# Nanobody variants against a Cytophagales heme NO-binding domain-containing protein

Target, a heme NO-binding domain-containing protein from Cytophagales: MPVQRQPIPYFTASLFSPSVHGSIFILLKRYVQTQYDHSTWVRLVETSGLGALDFNHKEVYPDAHIYALVGHAAEMTGIPAEKLQEKFGEYLVPDLMYIYGKLVDPAWRTLDMIEHTESVMHKRVRQDHAENRPPVLDVTRVSSQEVQINYVSDRRMGALAVGIVRGLATYFDEADQIVVEPTTSENGEHVQIRVRRI

Starting nanobody, numbered sequentially rather than by an antibody scheme: QLQLVESGGGLVQAGGSLRLSCTASGRGYRMGWFRQGPGKEREFVARINSMRGNTYYADSVKGRFTISRDNAKNTLYLQMNSLKSEDTAVYYCAAEFYAGRFSRQDSLSWGKGTRVTVSS

Here is the predicted structure of the unmutated complex.
């Protein structure tokens, strides 16, 4: 059953919203099981207090679940959370594009995909006057050759966005032409990602 | 770890055909086939780029081999026609599961290989 309403831009935006699509958790489970093993996934879920949950692609879950899983994975492995996030973001892109790529304008490439995500976020904010929360990601198309992404959140998940951007560039065969330059604040809550075509 | 399982190898007469298959445990950006003949180094055979479908072939197999992918089954195929004795090799499935790594063989994920023997 396909996901509703502009699924690629909305699906990507949900990674950085209070409600995260269950498909993300299913892919995270697959990532952990294939990179490590099933017992590692079981330990991760139990350590995170999430052992009673069965993640379902038809449901949404609190974003707290994703950062708890990533935080405990970093503790379990000794690998910095940012590095795990970036690799997971890279891992996600082929599956995201398989599920949702047919609904995306075929002329779009890396920068267009990033920019379209911002357009969806702004459109939703204008349509919901009861919610004054700015998006966690703020995307600006600076020129035909450059996009700037500003991540602001106490969840410190900016490296996930970096991984997704690198994955999109690879997906579109633009990895040699796209430079991704993240700048992260000392506490990790502010990440600027400059994405430019050379 | 990430698993690639090849099948379809065997003994075939020169001029014959075989189809190799490779099932992957996850989706990748690019997938391909390499081969290693007796006493030779592993060499590139064919590659297919992600969901976009672009294919690339070594000159020695161009026109005879066809790479394809069933994205629903996450399965890679190599249709080998007009086989020659020089095609005798162990054929390896390879995949790029992380961004920007296919050009560096040491960063690819590999199957265990399937043997193809072409007899005269």
């Amino acid at each position: 059953m396909p996901v509703q309403r502009q699924p690629i831009p909305y699906f990507t935006a949900s990674l950085f919203s209070p409600s995260v699509h269950g498909s993300i958790f299913i892919l995270l489970k697959r990532y952990v099981q294939t990179q490590y093993d099933h017992s590692t996934w079981v330990r991760l879920v139990e350590t995170s207090g999430l052992g009673a949950l069965d993640f379902n692609h038809k449901e949404v879950y609190p974003d707290a679940h994703i950062y708890a899983l990533v935080g405990h994975a970093a503790e379990m492995t000794g690998i910095p959370a940012e590095k795990l996030q970036e690799k997971f973001g890279e891992y996600l892109v082929p599956d995201l594009m398989y599920i949702y790529g047919k609904l995306v304008d075929p002329a779009w490439r890396t920068l267009d995909m990033i920019e379209h995500t911002e357009s969806v976020m702004h459109k939703r904010v204008r349509q919901d006057h009861a919610e004054n929360r700015p998006p966690v990601l703020d995307v600006t198309r600076v020129s035909s050759q450059e996009v700037q992404i500003n991540y602001v959140s106490d969840r410190r998940m900016g490296a996930l966005a970096v991984g997704i951007v690198r994955g999109l560039a690879t997906y579109f065969d633009e990895a040699d032409q796209i430079v991704v330059e993240p700048t992260t604040s000392e506490n990790g809550e502010h990440v600027q990602i400059r994405v430019r075509r050379i | 770890q990430l698993q690639l399982v090849e099948s379809g190898g065997g003994l075939v007469q020169a001029g014959g055909s075989l189809r190799l298959s490779c099932t992957a445990s996850g989706r990748g950006y690019r997938m391909g086939w390499f081969r290693q003949g007796p006493g030779k180094e592993r060499e590139f055979v064919a590659r297919i780029n992600s969901m976009r479908g672009n294919t690339y072939y070594a000159d020695s197999v161009k026109g005879r081999f066809t790479i394809s992918r069933d994205n629903a089954k996450n399965t890679l195929y190599l249709q080998m026609n007009s086989l020659k004795s020089e095609d005798t090799a162990v054929y390896y499935c390879a995949a790029e599961f992380y961004a920007g790594r296919f050009s560096r063989q040491d960063s690819l994920s590999w199957g265990k290989g399937t043997r193809v023997t072409v007899s005269s």

All structures and effects on binding are predictions, not measurements, and may be mistaken.

## The target helix around E90 and Y91

The first mutant makes two changes to the starting nanobody, Y29→V/A99→D. Binder Y29 lies against target E90, V93, P94, G167, T170 and Y171 and hydrogen-bonds to the E90 backbone. Binder A99 contacts target E90 and R166, and its backbone hydrogen-bonds to E90. The mutant is expected to be a weaker binder, so the starting design remains the baseline, the best design so far and the parent of each new mutant. No reliable bound arrangement emerges. Valine may be too small to replace the ring, or aspartate may repel target E90, but the two effects cannot be separated.

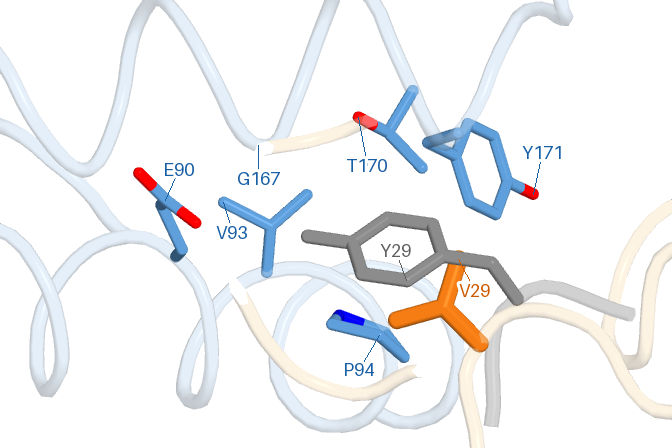
Binder Y29→V, with the old side chain in gray, the new one in orange, and target E90, V93, P94, G167, T170 and Y171 in blue. The close-ups each come from a single predicted structure, whose polar contacts are dashed; the text counts only contacts that most of the models share.

Y98→Q replaces a binder tyrosine that rests against target Y31, Q35, K87 and Y91 and hydrogen-bonds to Q35. A weaker binder is expected, and the change is dropped. The mutant cannot be placed on the target with confidence. Glutamine can still form hydrogen bonds, which suggests that the ring's nonpolar surface is the more important loss.

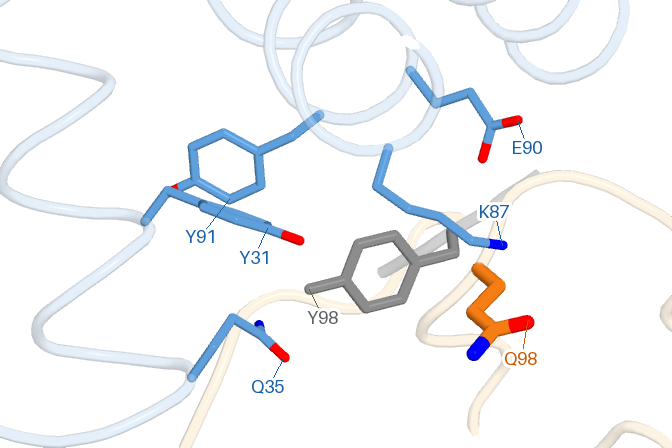
Binder Y98→Q beside target Y31, Q35, K87, E90 and Y91.

R27→Y/Y98→H alters the same tyrosine together with binder R27, which forms a salt bridge with target D95 and lies along target P94 and the target's own Y98. This pair is also expected to give a weaker binder, and the baseline stands. Its contacts are uncertain. Losing the salt bridge could be responsible, as could the smaller, more polar ring at binder position 98.

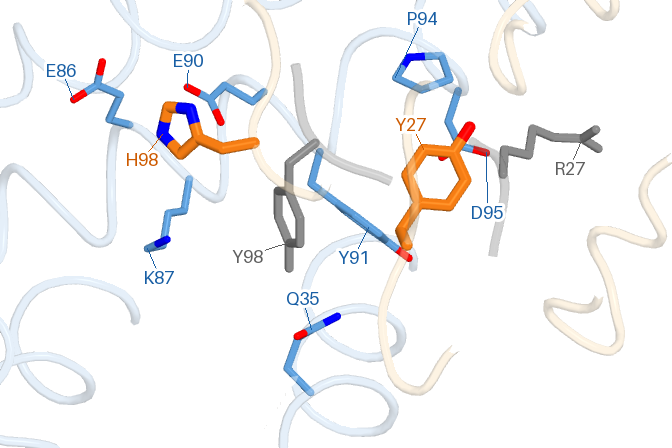
Binder R27→Y/Y98→H with target Q35, E86, K87, E90, Y91, P94 and D95.

Y98→L puts an aliphatic side chain in place of the binder ring that meets target Y31, Q35, K87 and Y91. The mutant is expected to be a much stronger binder and becomes the baseline. Leucine sits against target K87, E90 and Y91, giving up the contacts with Y31 and Q35, while binder A99 loses its contact with target R166. The hydrogen bond from position 98 thus appears dispensable. The contacts alone do not explain so large a gain, but a compact hydrophobic group may fit this helix surface better than bulky tyrosine or polar glutamine and histidine.

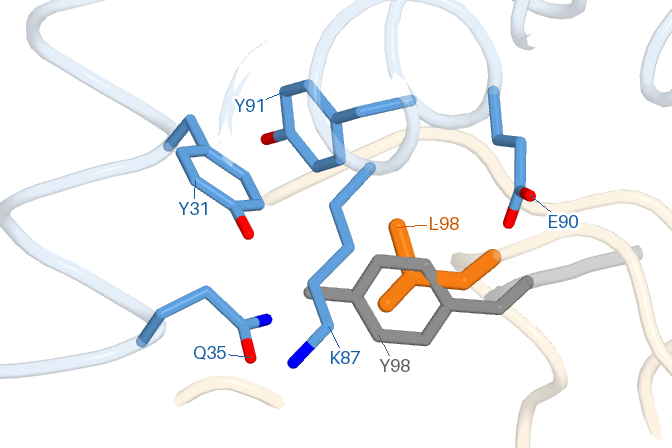
Binder Y98→L among target Y31, Q35, K87, E90 and Y91.

## The margins near target R30, R109 and D173

G26→V adds a side chain where the binder only grazes target R30 and Y91. The expected result is a much weaker binder, so glycine stays. There is no dependable model of the complex to show why. The branched side chain may crowd the target, or the binder loop may need a backbone shape that glycine adopts more easily.

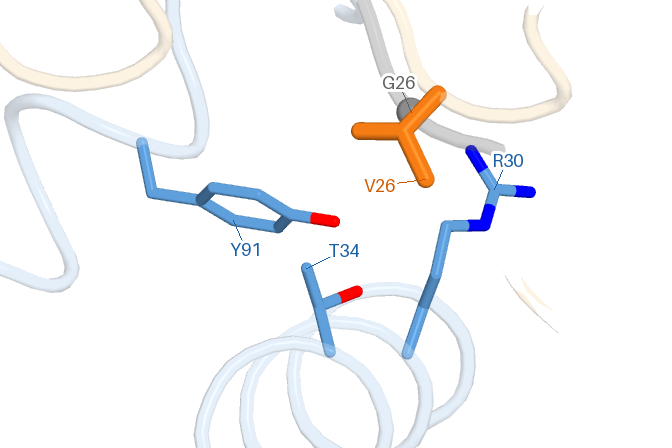
Binder G26→V near target R30, T34 and Y91.

R52→E/G100→R reverses one charge and adds another. In the baseline, binder R52 is close to the similarly charged target R109, and binder G100 makes slight contact with target T170. This mutant is expected to bind much more weakly and is set aside. Its position on the target is unresolved. Any relief of repulsion from R109 seems to be outweighed, perhaps because glutamate comes near the acidic target D173, or because arginine does not fit in place of glycine.

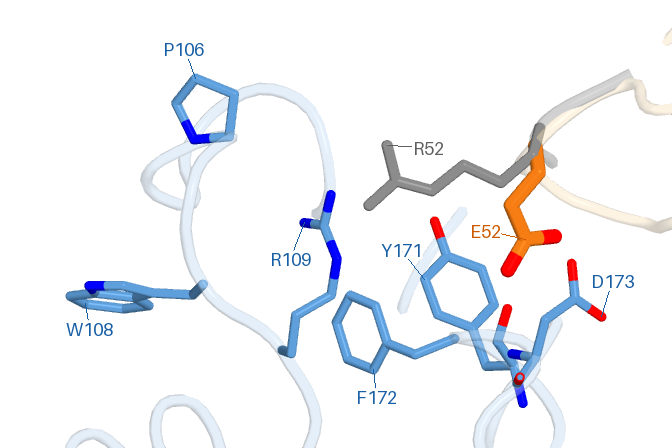
Binder R52→E, laid onto the baseline's pose, with target P106, W108, R109, Y171, F172 and D173.

R30→Y/E96→L removes two charged binder side chains, each in only marginal contact with target T170. A much stronger binder is expected, and both changes join Y98→L in the baseline. Binder Y30 hydrogen-bonds to target D173, whereas L96 still only brushes T170. Nearby, binder A99 exchanges a contact with target T170 for its earlier one with R166, and the binder G100 backbone gains a hydrogen bond to T170. The new bond to D173 and a better-seated binder loop are both plausible contributors, and neither change can be credited alone.

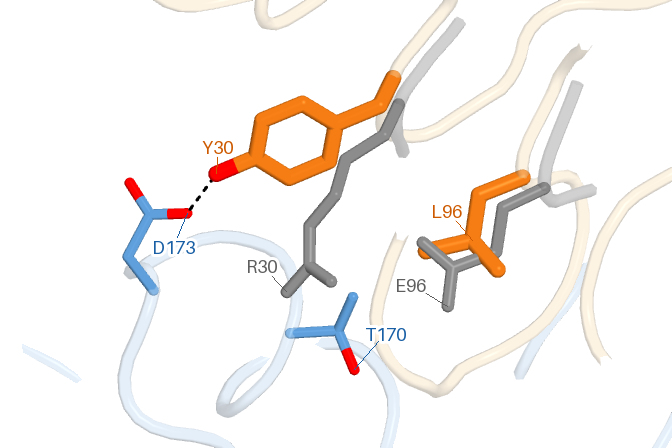
Binder R30→Y/E96→L with target T170 and D173.

## The surface between target E90 and Y171

Y29→M/N49→F replaces the binder tyrosine that spans the target helices bearing E90 and Y171, along with an asparagine that in this baseline lightly touches target Y171 and D173. The mutant is expected to be a much weaker binder, and neither change is kept. No trustworthy contacts can be assigned. Methionine lacks both the flat ring and the hydroxyl of tyrosine, a likely cost, although the bulk of phenylalanine may also interfere.

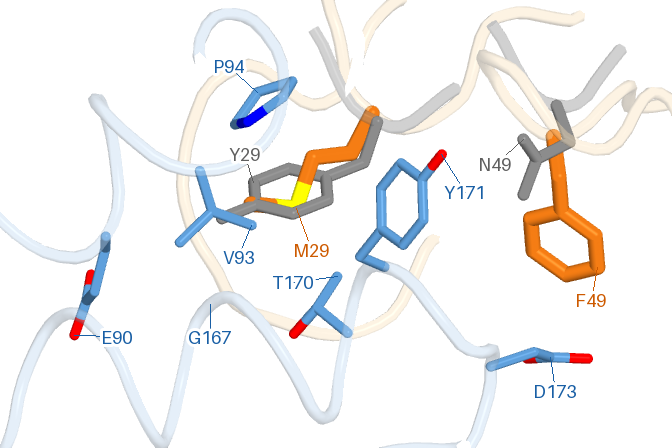
Binder Y29→M/N49→F with target E90, V93, P94, G167, T170, Y171 and D173.

S50→V changes a binder residue that has no persistent contact with the target. Binding is expected to be about the same, and the baseline keeps serine. Valine likewise makes no lasting contact, which probably explains the tolerance. Elsewhere, a hydrogen bond from binder Q3 to the backbone of target T34 disappears without evident cost.

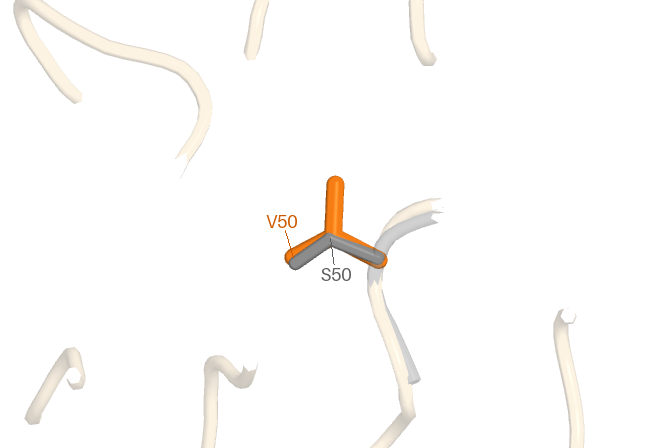
Binder S50→V, with no target residue close enough to be drawn.

A99→G removes the methyl group from a binder residue that contacts target E90 and R166 and hydrogen-bonds to E90 through its backbone. This is expected to make a weaker binder, so alanine is retained. Glycine preserves the hydrogen bond but loses the packing against both residues. The methyl group probably fills useful space, and it may also limit the flexibility of the loop.

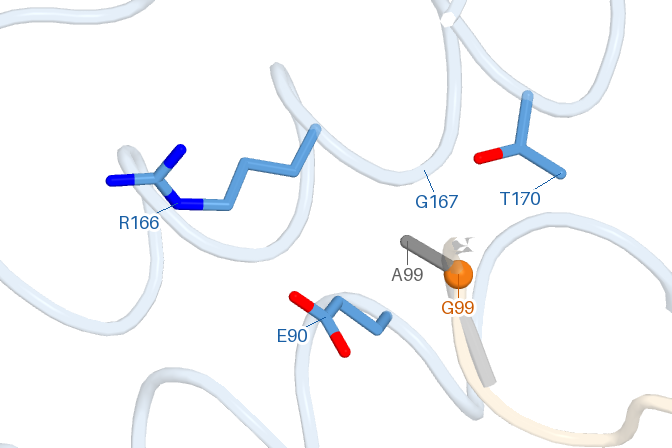
Binder A99→G beside target E90, R166, G167 and T170.

F97→Y adds a hydroxyl to a binder ring that only skims target E90 and Y91. The mutant is expected to be a comparable binder and is not carried forward. Tyrosine does settle against target Y91, but it forms no hydrogen bond with the target, so the two aromatic residues may serve much the same purpose.

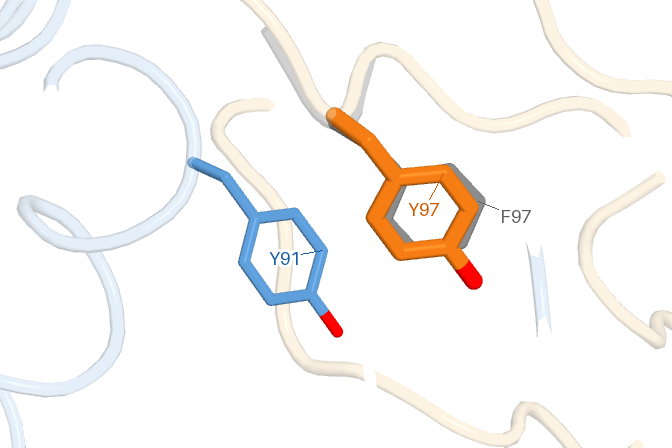
Binder F97→Y next to target Y91.

N49→H places a polar ring where the binder's asparagine makes glancing contact with target Y171 and D173. The mutant is expected to be a stronger binder and becomes the baseline. Histidine lies against target Y171 and hydrogen-bonds to its backbone. Binder Y30 also gains packing against target D173, and binder R52 against target F172. Histidine seems to combine suitable reach with a hydrogen-bonding group. Phenylalanine lacks such a group, though it appears here only alongside Y29→M.

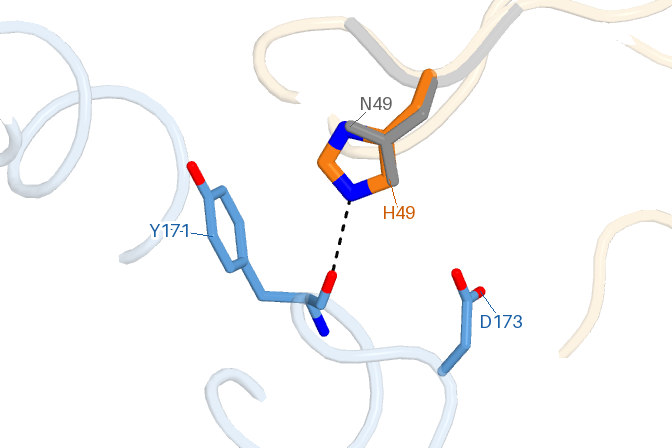
Binder N49→H with target Y171 and D173.

Y29→M/F97→E removes two aromatic rings from the binder. Y29 still bridges the two target helices and bonds to the E90 backbone, and in the current baseline F97 rests against target Y91. A much weaker binder is expected, leaving the baseline unchanged. The mutant has no well-defined placement. Both mutants containing Y29→M fare poorly, which points toward the lost tyrosine, but a glutamate close to target E90 could carry its own penalty.

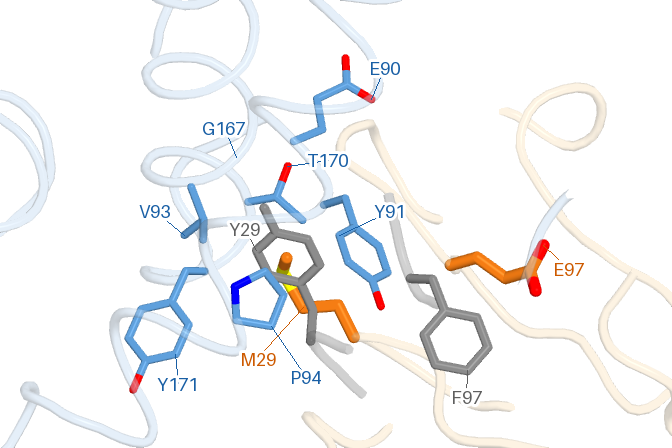
Binder Y29→M/F97→E with target E90, Y91, V93, P94, G167, T170 and Y171.

A99→G is now applied to the baseline containing H49, in which the binder's alanine has the same contacts with target E90 and R166. Once again the mutant is expected to be a weaker binder and is discarded. Only the backbone hydrogen bond to E90 survives at this position. Agreement between the two backgrounds supports a role for the methyl group.

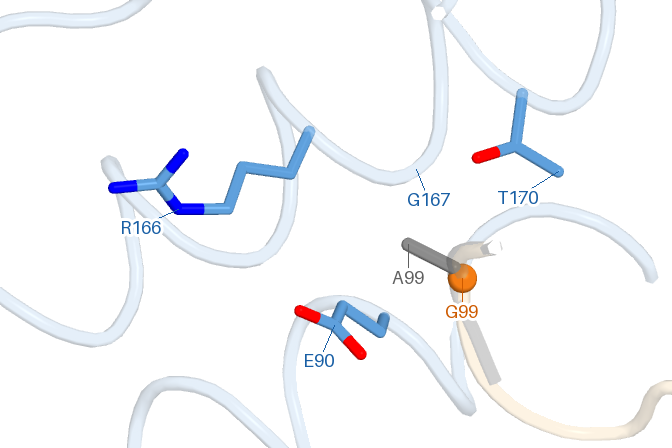
Binder A99→G in the H49 background, with target E90, R166, G167 and T170.

Y29→E substitutes an acid for the binder ring that contacts target E90, V93, P94, G167, T170 and Y171. The mutant is expected to be a much weaker binder, and tyrosine remains. Although its contacts cannot be modelled reliably, this single change shows that the prediction is sensitive to position 29 itself. Glutamate would bring a negative charge into a largely nonpolar site beside target E90. Like valine and methionine, it also lacks the ring that appears to suit this site.

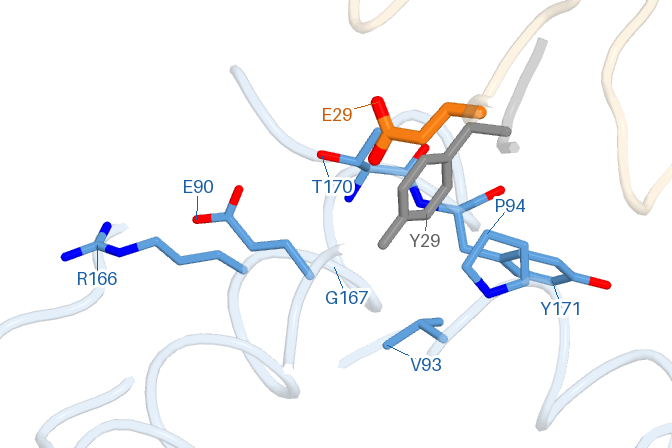
Binder Y29→E, laid onto the baseline's pose, with target E90, V93, P94, R166, G167, T170 and Y171.

## The whole interface

The best design of the series carries R30→Y/N49→H/E96→L/Y98→L. It is expected to be a much stronger binder than the starting nanobody, and its interface is predicted with confidence.

Final sequence: QLQLVESGGGLVQAGGSLRLSCTASGRGYYMGWFRQGPGKEREFVARIHSMRGNTYYADSVKGRFTISRDNAKNTLYLQMNSLKSEDTAVYYCAALFLAGRFSRQDSLSWGKGTRVTVSS

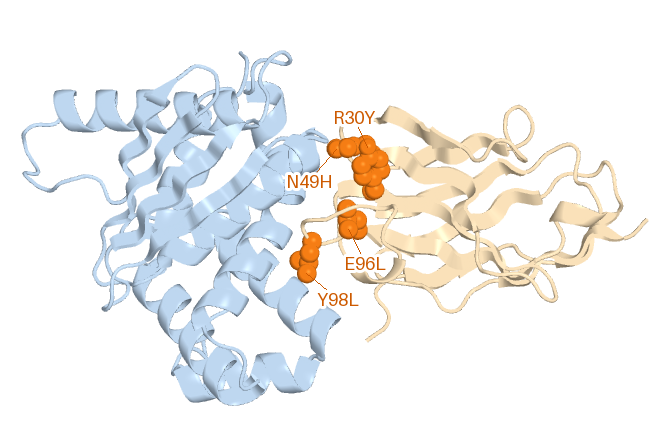
The final complex, with the target in pale blue, the binder in pale orange, and the side chains that differ from the start as orange spheres.

The predictions favor a binder that covers the target helices around E90 and Y171 with closely fitting, uncharged side chains. On the binder, this means a tyrosine at 29 to span both helices and bond to the target backbone, a leucine at 98 against target K87, E90 and Y91, and an alanine at 99 against target E90 and R166. Either phenylalanine or tyrosine serves at binder position 97, and either serine or valine at 50.

Around this center, the predictions favor polar contacts. Binder H49 bonds to the backbone of target Y171, and binder Y30 bonds to target D173, although the benefit of Y30 is seen only together with L96. In the final model, binder R27, R52 and R101 form salt bridges with target D95, D173 and D176, respectively, but no single change tests their individual worth.

The predictions disfavor valine in place of binder G26, glutamate at 29, glutamine at 98 and glycine at 99. Other replacements of binder Y29, the loss of R27 or R52, and new charges at 97, 99 or 100 also warrant caution, though the evidence against them comes only from paired changes.